A binder for this site on a Uma2 family endonuclease from Synechococcus sp. PCC 7336 faces a mixed surface. Aliphatic and aromatic side chains lie beside charged groups and stretches of loop, so the problem is to cover the nonpolar patches without burying polar atoms that have no partner.

Target sequence: MGLTLAKWSLTDYHRTIEAGVLAGRKVELIGGDIVEMAPEGPLHRYTNASVLDYLKQLLGDRAQVLPPGPIELSADGSEPEPDVAVVAPLGTIYMERLPRSEDFYWVVEVSKTTVALDLGRKAEMYARNSIGEYWVLDVEQRQLWIHREPVDGDYTSKVMQQCGTVSPLAFPEIEISVERLFVGKDV

The starting design is a helical minibinder of 64 residues: QEEFIVDELFLEAYQKLKEKKKRGGFDGLSKKDKDALEWLEEVKKKYYGGMSFEELKEYFRKRR

Modelled complex:
């Protein structure tokens, strides 16, 4: 007789949070697994705000750039809270429903102590949910990891960049300075 | 690596509530703590095959 860990439903995940069982813990639901996140430090928080402002400036009305918050990824029963999400500019529709997979232009995770999670399980989660472009901004190493071409829960294109520019797939005319994504001690 | 799977968080939360109950009895638990303990018993049945706390400890020890 064997017992297996069951995958959490979104309903039961929300009930567990509402019950206060995980009070004071920062958690996300990743492929039916509840995962605790590290406490946010000042560099992570400042970088999130800076990236959000920079992308809003570059994109204007082309997209909505969302701050940290839950999104529902139904293909594998996930509810992550990406640091920055760039979505179709559907306006107040997002007051009535969370962003769905088809709404995303790309997702950005800002990583300090969670790089292994963001490059591993989270990348697989986003790929399973057909998120066409996924960025991991490693603030410790000052590396931008660009994930594209999701196939069978894996991004088949993975590129690391530390300088120069990158254009998101959805907006090839927009040049994003890689160095500008990182708040430096020299700024 | 400061993240872990809910099975460890669940066991930690369950143990804390069981210790509170042991110290102050069932009547010593707040309404919220009673509701949380009740929900955790349902979670145990639904997601962990109804295993006892001792069985869960041994189950996770073998997997970790």
């Amino acid at each position: 007789m064997g017992l297996t860990l069951a995958k959490w439903s979104l309903t039961d995940y929300h009930r567990t949070i509402e019950a206060g069982v995980l009070a004071g813990r920062k958690v996300e639901l990743i492929g039916g697994d509840i995962v605790e996140m590290a406490p946010e430090g000042p560099l992570h928080r400042y970088t999130n705000a800076s990236v959000l402002d920079y992308l809003k400036q570059l994109l204007g009305d082309r997209a909505q750039v969302l701050p940290p918050g839950p999104i529902e990824l139904s293909a594998d029963g996930s509810e992550p809270e990406p640091d920055v999400a760039v979505v179709a500019p559907l306006g107040t529709i997002y007051m009535e429903r969370l962003p769905r997979s088809e709404d995303f232009y790309w997702v950005v995770e800002v990583s300090k102590t969670t790089v292994a999670l963001d490059l591993g399980r989270k990348a697989e989660m986003y790929a399973r949910n057909s998120i066409g472009e996924y960025w991991v901004l490693d603030v410790e190493q000052r590396q931008l990891w660009i994930h594209r071409e999701p196939v069978d829960g894996d991004y088949t294109s993975k590129v690391m960049q530390q300088c120069g520019t990158v254009s998101p797939l959805a907006f090839p005319e927009i040049e994003i300075s890689v160095e500008r994504l990182f708040v430096g001690k020299d700024v | 690596q400061e993240e872990f799977i809910v099975d460890e968080l669940f066991l930690e939360a369950y143990q804390k509530l069981k210790e509170k109950k042991k110290r102050g009895g069932f009547d010593g638990l707040s309404k919220k703590d009673k509701d949380a303990l009740e929900w955790l018993e349902e979670v145990k049945k639904k997601y962990y095959g109804g295993m006892s706390f001792e069985e869960l400890k041994e189950y996770f020890r073998k997997r970790r």

All structures and binding effects described here come from computation, and none has been measured. Each variant makes swaps in the incumbent, the best design so far, and is compared with it. Residues belong to the binder unless assigned to the target.

## Variant 1: L9H and A13V

In helix 1, Leu9 rests against target Leu22 and Arg25, while Ala13 grazes target Val21. With both swapped, the modelled interaction gets stronger, and this variant becomes the incumbent. His9 keeps the packing and adds hydrogen bonds to the target's Arg25 and Val21 backbone, while Val13 remains peripheral. Elsewhere, Asp35 gains a salt bridge to target Arg15. Histidine plausibly suits this partly polar patch, although neither swap is tested alone.

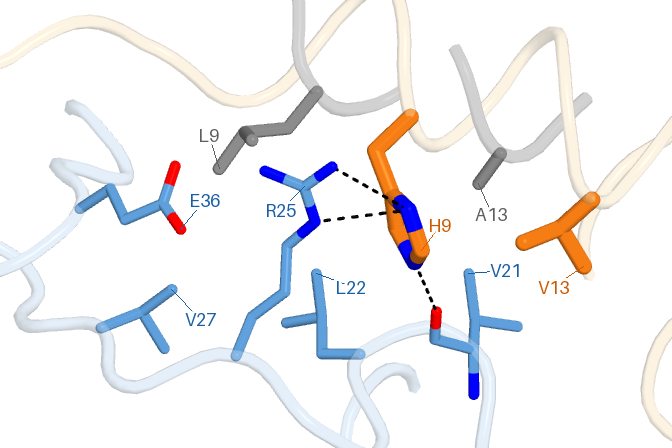
L9H and A13V near target Val21, Leu22 and Arg25, with old side chains gray, new ones orange and target residues blue. Dashes in these pictures mark polar contacts in a single prediction; the discussion ignores those that don't recur across predictions.

## Variant 2: F10Y and Y47A

Phe10 in helix 1 sits among target Trp8, Thr16, Val21, Leu22 and Ile34. Tyr47 in helix 2 lies along target Thr4, Ala6, Lys7 and Trp8, and hydrogen bonds to the target's Asp12 and its Leu5 and Ser9 backbone. The variant comes out far behind in the prediction. No reliable binding geometry emerges, perhaps because two well-connected aromatic residues change at once.

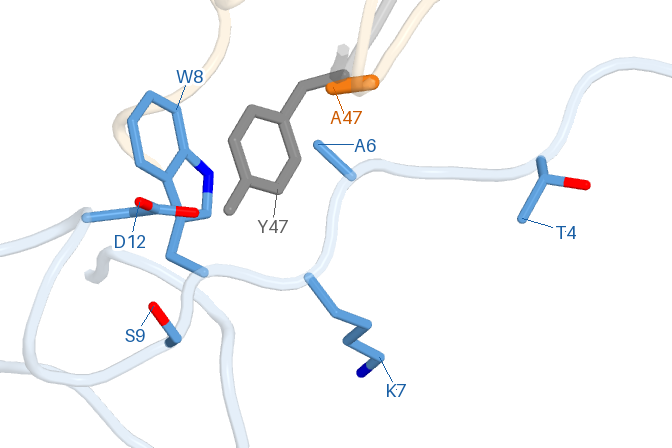
Y47A beside target Trp8, Ser9 and Asp12.

## Variant 3: A36I and Y47L

Both swaps fall in helix 2, where Ala36 brushes target Ala19 and Val21, and Tyr47 bridges the target's N-terminal loop and Asp12. Together they are predicted to diminish binding sharply. Ile36 meets target Val21, but Leu47 retains only target Trp8, and the binder shifts. Leucine probably cannot replace a side chain that offers both a broad ring and a hydroxyl.

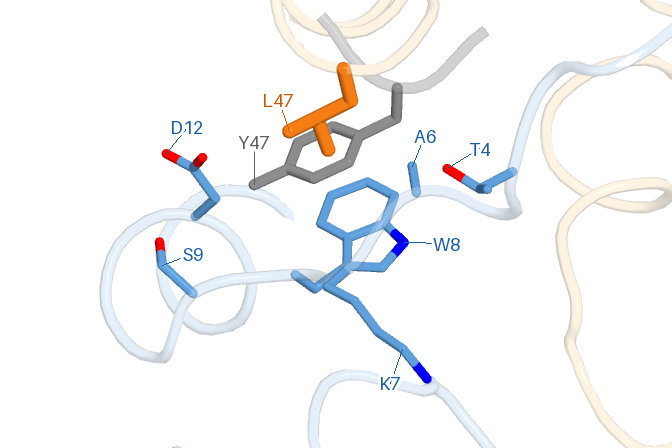
Y47L with target Ala6, Lys7, Trp8 and Asp12.

## Variant 4: Y47A and R63I

Alanine replaces Tyr47, the partner of target Trp8, Ser9 and Asp12, while isoleucine replaces Arg63, which touches target Leu3 from helix 3. The modelled interaction gets much weaker, and the binder cannot be placed with confidence. Phe10 is intact this time, which points to the missing tyrosine as the likelier cause.

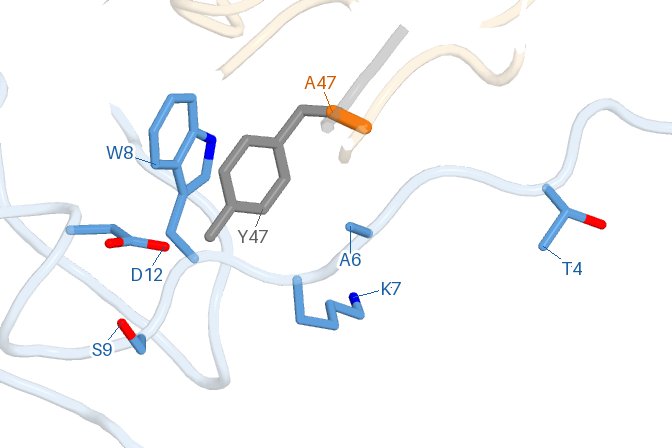
Y47A facing target Thr4, Trp8 and Asp12.

## Variant 5: Y47T and F60P

Threonine takes the place of Tyr47 along the target loop, and proline that of Phe60, a helix 3 contact for target Leu3. In the prediction, this pair comes out behind. Thr47 only skims target Ala6, and Pro60 has no stable partner. Threonine's hydroxyl presumably lacks the necessary reach, and proline may also disturb the helix.

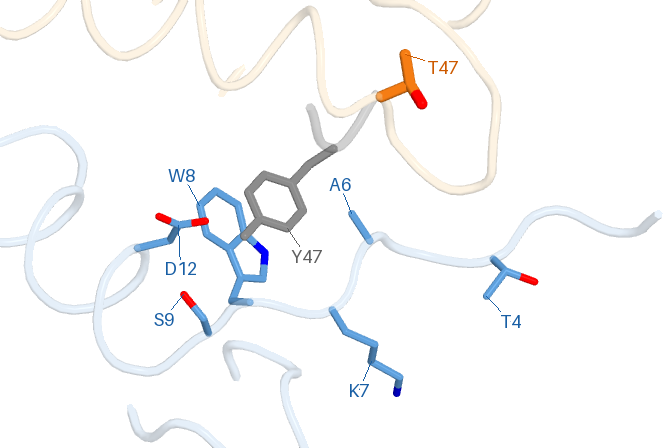
Y47T near target Ala6, Ser9 and Asp12.

## Variant 6: F10W and F60A

These swaps enlarge Phe10, in the cluster around target Trp8 and Leu22, and trim Phe60, next to target Leu3. Binding is predicted to diminish greatly. The binder moves, Trp10 contacts only target Val21, and Ala60 makes no lasting contact. The indole may be too bulky for this cluster, though losing the Phe60 ring could contribute.

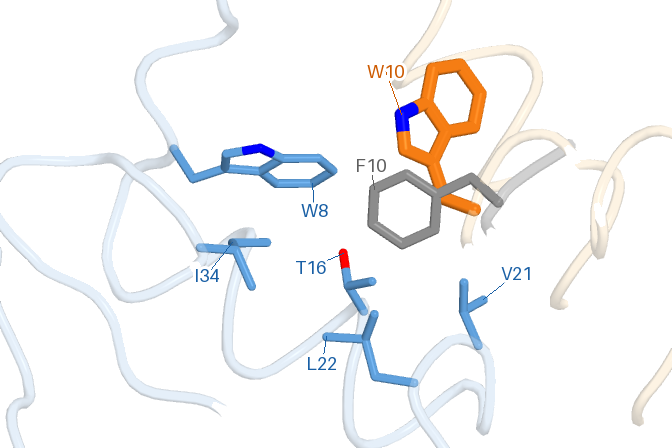
F10W among target Trp8, Val21 and Leu22.

## Variant 7: V13A and L40Y

Val13 lightly touches target Val21, against which Leu40 packs from helix 2. Swapping both leaves the variant far behind in the prediction. There is no dependable model of the complex, so contacts cannot explain the loss. Since the starting design accommodates Ala13, crowding by Tyr40 is the more natural suspect.

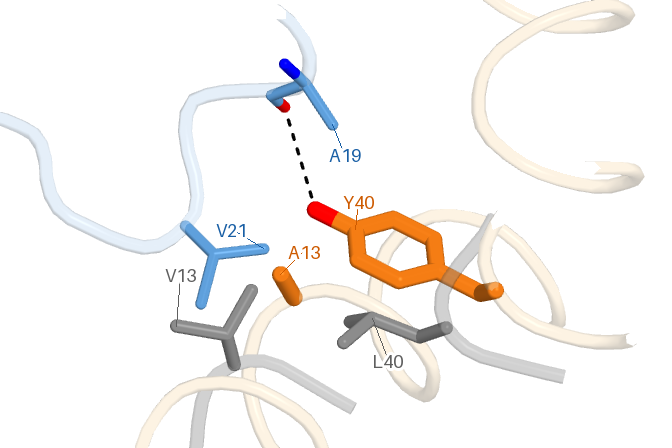
L40Y and V13A beside target Ala19 and Val21.

## Variant 8: I5R and Y59F

Ile5 in helix 1 just reaches target Ile34, while Tyr59 in helix 3 leans on target Leu3 and hydrogen bonds to its backbone. The swaps are predicted to boost binding, and both are carried forward. Arg5 has no steady partner, Phe59 only brushes target Leu3 and Leu5, and Val13 settles against target Val21. These contacts do not readily explain the gain.

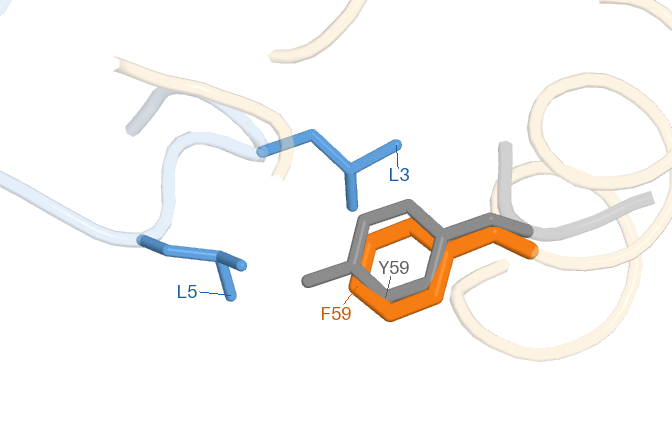
Y59F next to target Leu3 and Leu5.

## Variant 9: F4Y and A36S

Phe4, in the binder's opening loop, grazes target Met1, and Ala36 borders target Ala19 and Val21. The modelled interaction gets weaker. Tyr4 skims target Leu5 and Ser36 hydrogen bonds to the target's Ala19 backbone, but Asp7 loses target Leu3 and Val13 loses its packing on target Val21. The new contacts apparently do not repay these losses.

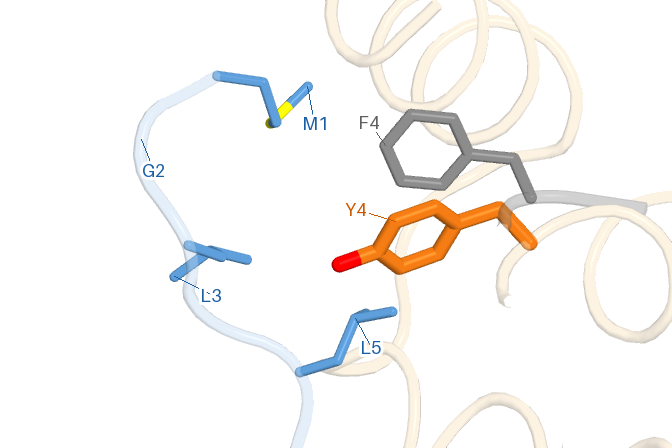
F4Y near target Met1, Leu3 and Leu5.

## Variant 10: D7I and A36S

Asp7 in helix 1 touches target Leu3 and hydrogen bonds to its backbone, while Ala36 again starts near target Ala19. This combination comes out well behind in the prediction. Ser36 bonds as before, but Ile7 finds no partner, and Tyr47 loses its bonds to target Leu5 and Ser9. The larger drop than in variant 9 suggests that Asp7 helps position the target loop in this incumbent.

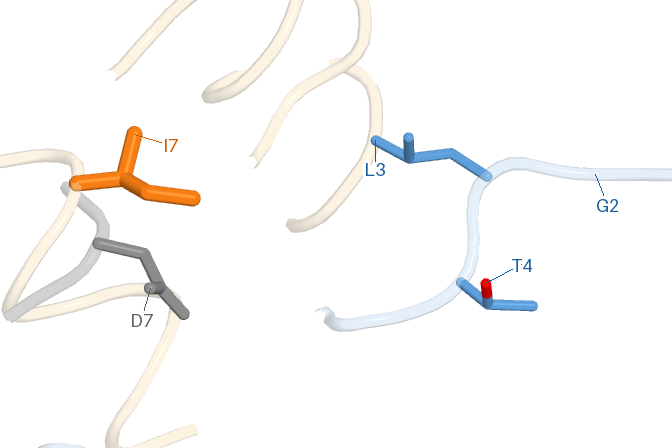
D7I alongside target Gly2, Leu3 and Thr4.

## Variant 11: F4M and F59G

Both phenylalanines make only glancing contact, Phe4 with target Met1 and Phe59 with target Leu3 and Leu5. Predicted binding is essentially unchanged, so the incumbent stays. Met4 has no consistent contact, and Gly59 just reaches target Leu3. Neither ring seems to contribute much in this setting.

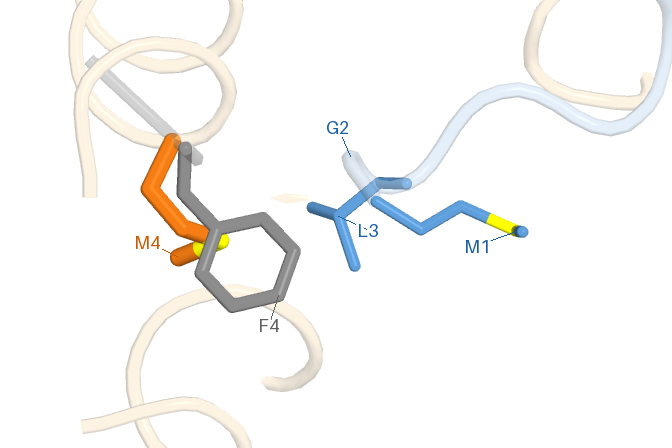
F4M with target Met1, Gly2 and Leu3.

## Variant 12: F10Y and R63E

Phe10, nestled against target Trp8, Thr16, Val21 and Leu22, gains a hydroxyl, while Arg63, beside target Leu3, gives way to an acid. The pair is predicted to diminish binding. The binder shifts, and neither new side chain holds a contact. A polar hydroxyl is probably unwelcome in the largely nonpolar cluster, although the charge reversal may share the blame.

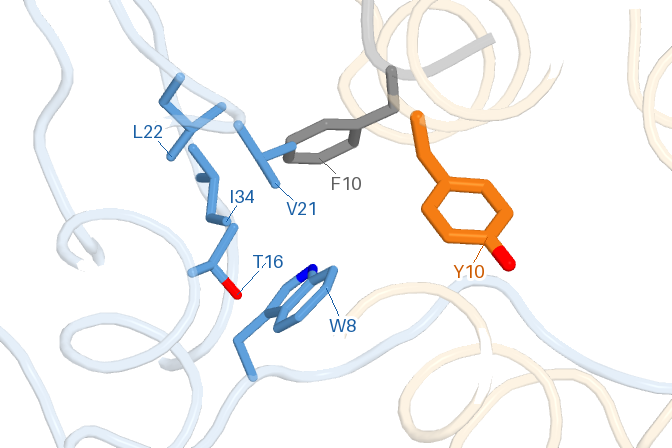
F10Y amid target Trp8, Thr16, Val21 and Leu22.

## Variant 13: D7N and H9L

Asp7 and His9 hydrogen bond to the target backbone, at its Leu3 and Val21 respectively. When they are replaced, the modelled interaction gets weaker. In the repositioned binder, Asn7 grazes target Leu5 and Leu9 lies against target Arg25, with neither bond retained. This fits a role for the histidine's polar ring without isolating it.

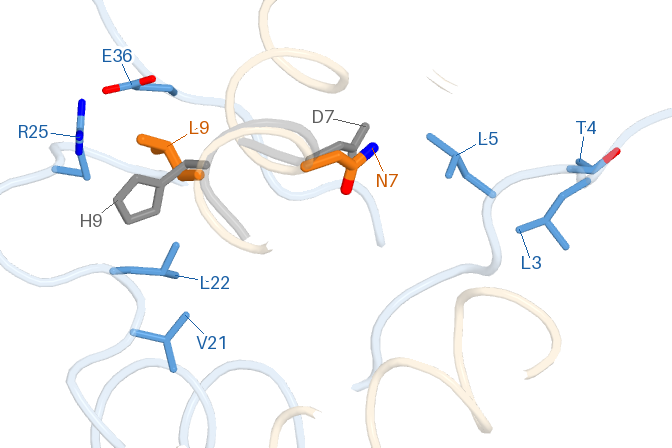
H9L and D7N with target Leu3, Leu5, Val21 and Arg25.

## Variant 14: R5I and D35E

Arg5 has no stable target contact, whereas Asp35 in helix 2 forms a salt bridge with target Arg15. The prediction puts this variant far behind. Neither new residue engages the target, and Tyr47 and Tyr48 slip off target Thr4. Glutamate keeps the charge but may be too long for the bridge, and an indirect cost of losing Arg5 is also possible.

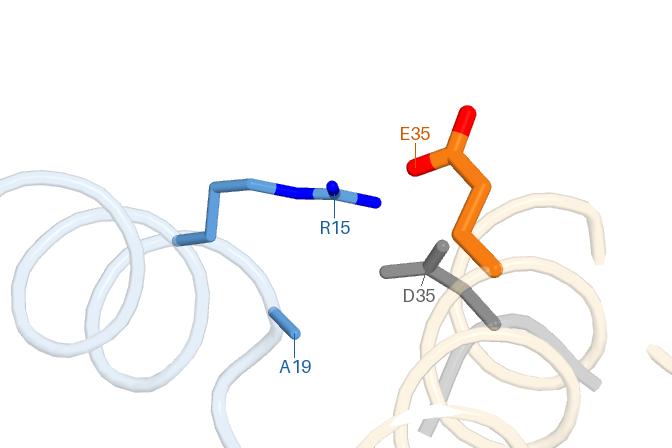
D35E opposite target Arg15 and Ala19.

## Variant 15: F60Y and R63Q

Phe60 and Arg63 both rest on target Leu3 near the binder's C terminus. The variant comes out level in the prediction and is not adopted. Tyr60 makes marginal contact with target Leu5, as does Gln63 with target Gly2, suggesting that this edge of the interface tolerates looser packing.

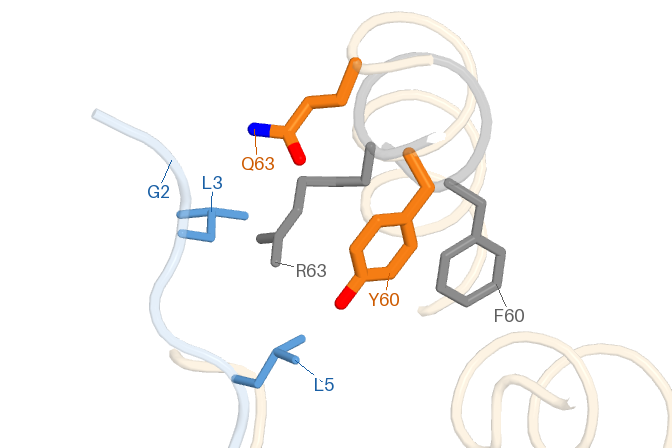
F60Y and R63Q near target Gly2, Leu3 and Leu5.

## Variant 16: E3A and Y48F

Glu3 in the opening loop contacts target Met1, and Tyr48 in helix 2 contacts target Thr4. Swapping them is predicted to diminish binding. Phe48 keeps its partner, but Ala3 has none, and Val13 and Tyr47 each lose some packing. The cost may be spread over these small changes.

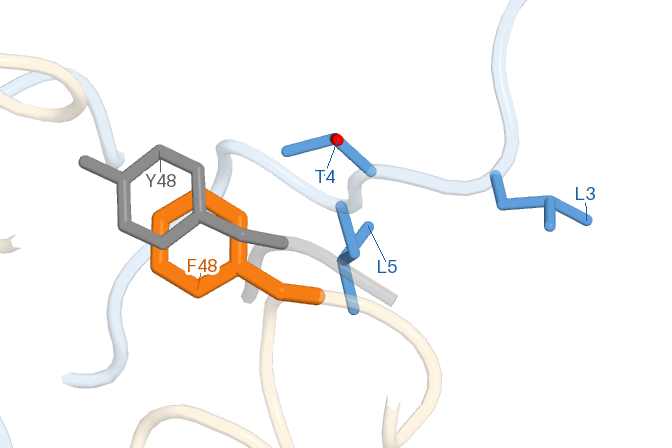
Y48F beside target Leu3, Thr4 and Leu5.

## Variant 17: F10I and F59Y

Phe10 fills the space between target Trp8, Thr16, Val21 and Leu22, while Phe59 skims target Leu3 and Leu5. This variant comes out ahead in the prediction and becomes the incumbent. Ile10 retains target Trp8 and Leu22. Tyr59 lies along target Leu3, Thr4 and Leu5, hydrogen bonding to the backbone of both leucines. Phe4 and Tyr48 gain packing, although Asp7 and Asp35 lose their partners. A smaller residue at position 10 may let the target loop seat differently, which could explain why tyrosine now suits position 59.

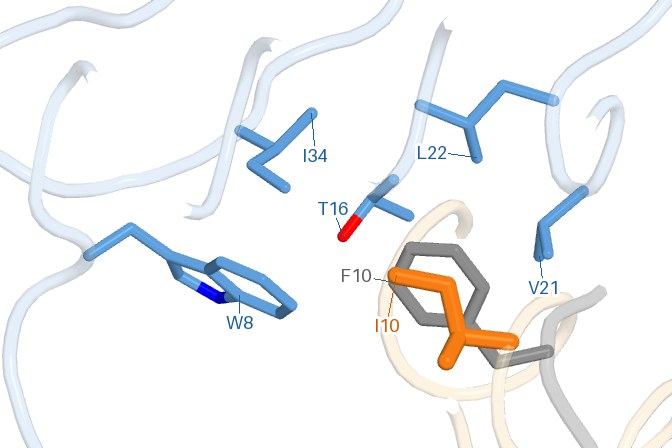
F10I among target Trp8, Val21 and Leu22.

## Variant 18: F4Y and K46E

Phe4 now packs against target Leu5, and Lys46 in helix 2 forms a salt bridge with target Asp12. The modelled interaction holds about steady, leaving the incumbent in place. Tyr4 preserves the packing, while Glu46 merely brushes target Ala6. The bridge appears dispensable, perhaps because water competes for both charges.

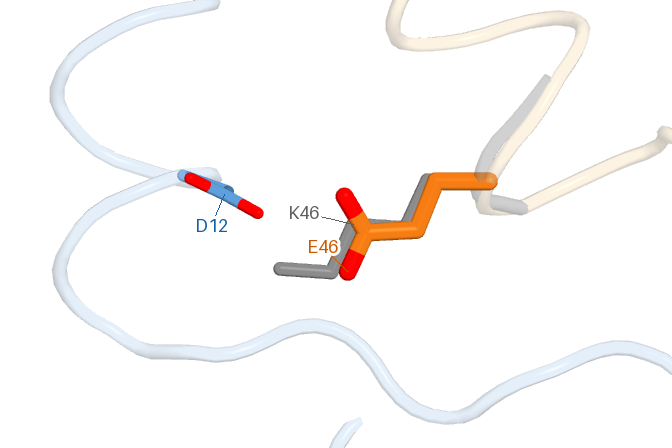
K46E next to target Asp12.

## What the target wants

Variant 17 is the best design overall and comes out far ahead of the start in the prediction, with a confidently modelled interface. It carries I5R, L9H, F10I and A13V, with position 59 back at its original tyrosine.

Final sequence: QEEFRVDEHILEVYQKLKEKKKRGGFDGLSKKDKDALEWLEEVKKKYYGGMSFEELKEYFRKRR

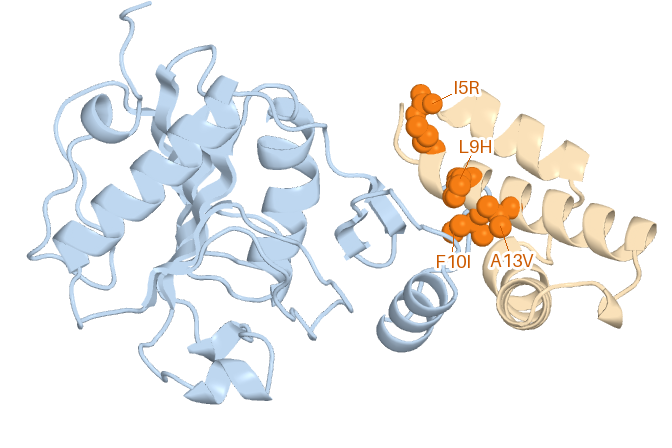
The final complex, with the target pale blue, the binder pale orange and side chains that differ from the start as orange spheres.

Because the swaps come in pairs, preferences at single positions are inferences. The predictions most consistently favor Tyr47, which covers target Trp8 and hydrogen bonds to target Ser9 and Asp12. They also favor a nonpolar isoleucine or phenylalanine at position 10, and histidine at position 9 for the target's Arg25 and Val21 backbone. Val13 and Leu40 flank target Val21, while Tyr48 and Tyr59 hold the target's N-terminal loop, although the preference at 59 seems to depend on context. Val6, Trp39 and Val43 also line the interface but are untested.

The predictions argue against small or aliphatic residues at 47, tyrosine or tryptophan at 10, and probably a bulky ring at 40 or glutamate at 35. Positions 4, 46, 60 and 63 each accept some change, but the computed interface is best served by close-fitting nonpolar side chains around target Trp8 and Val21, with polar groups placed to meet the neighbouring backbone.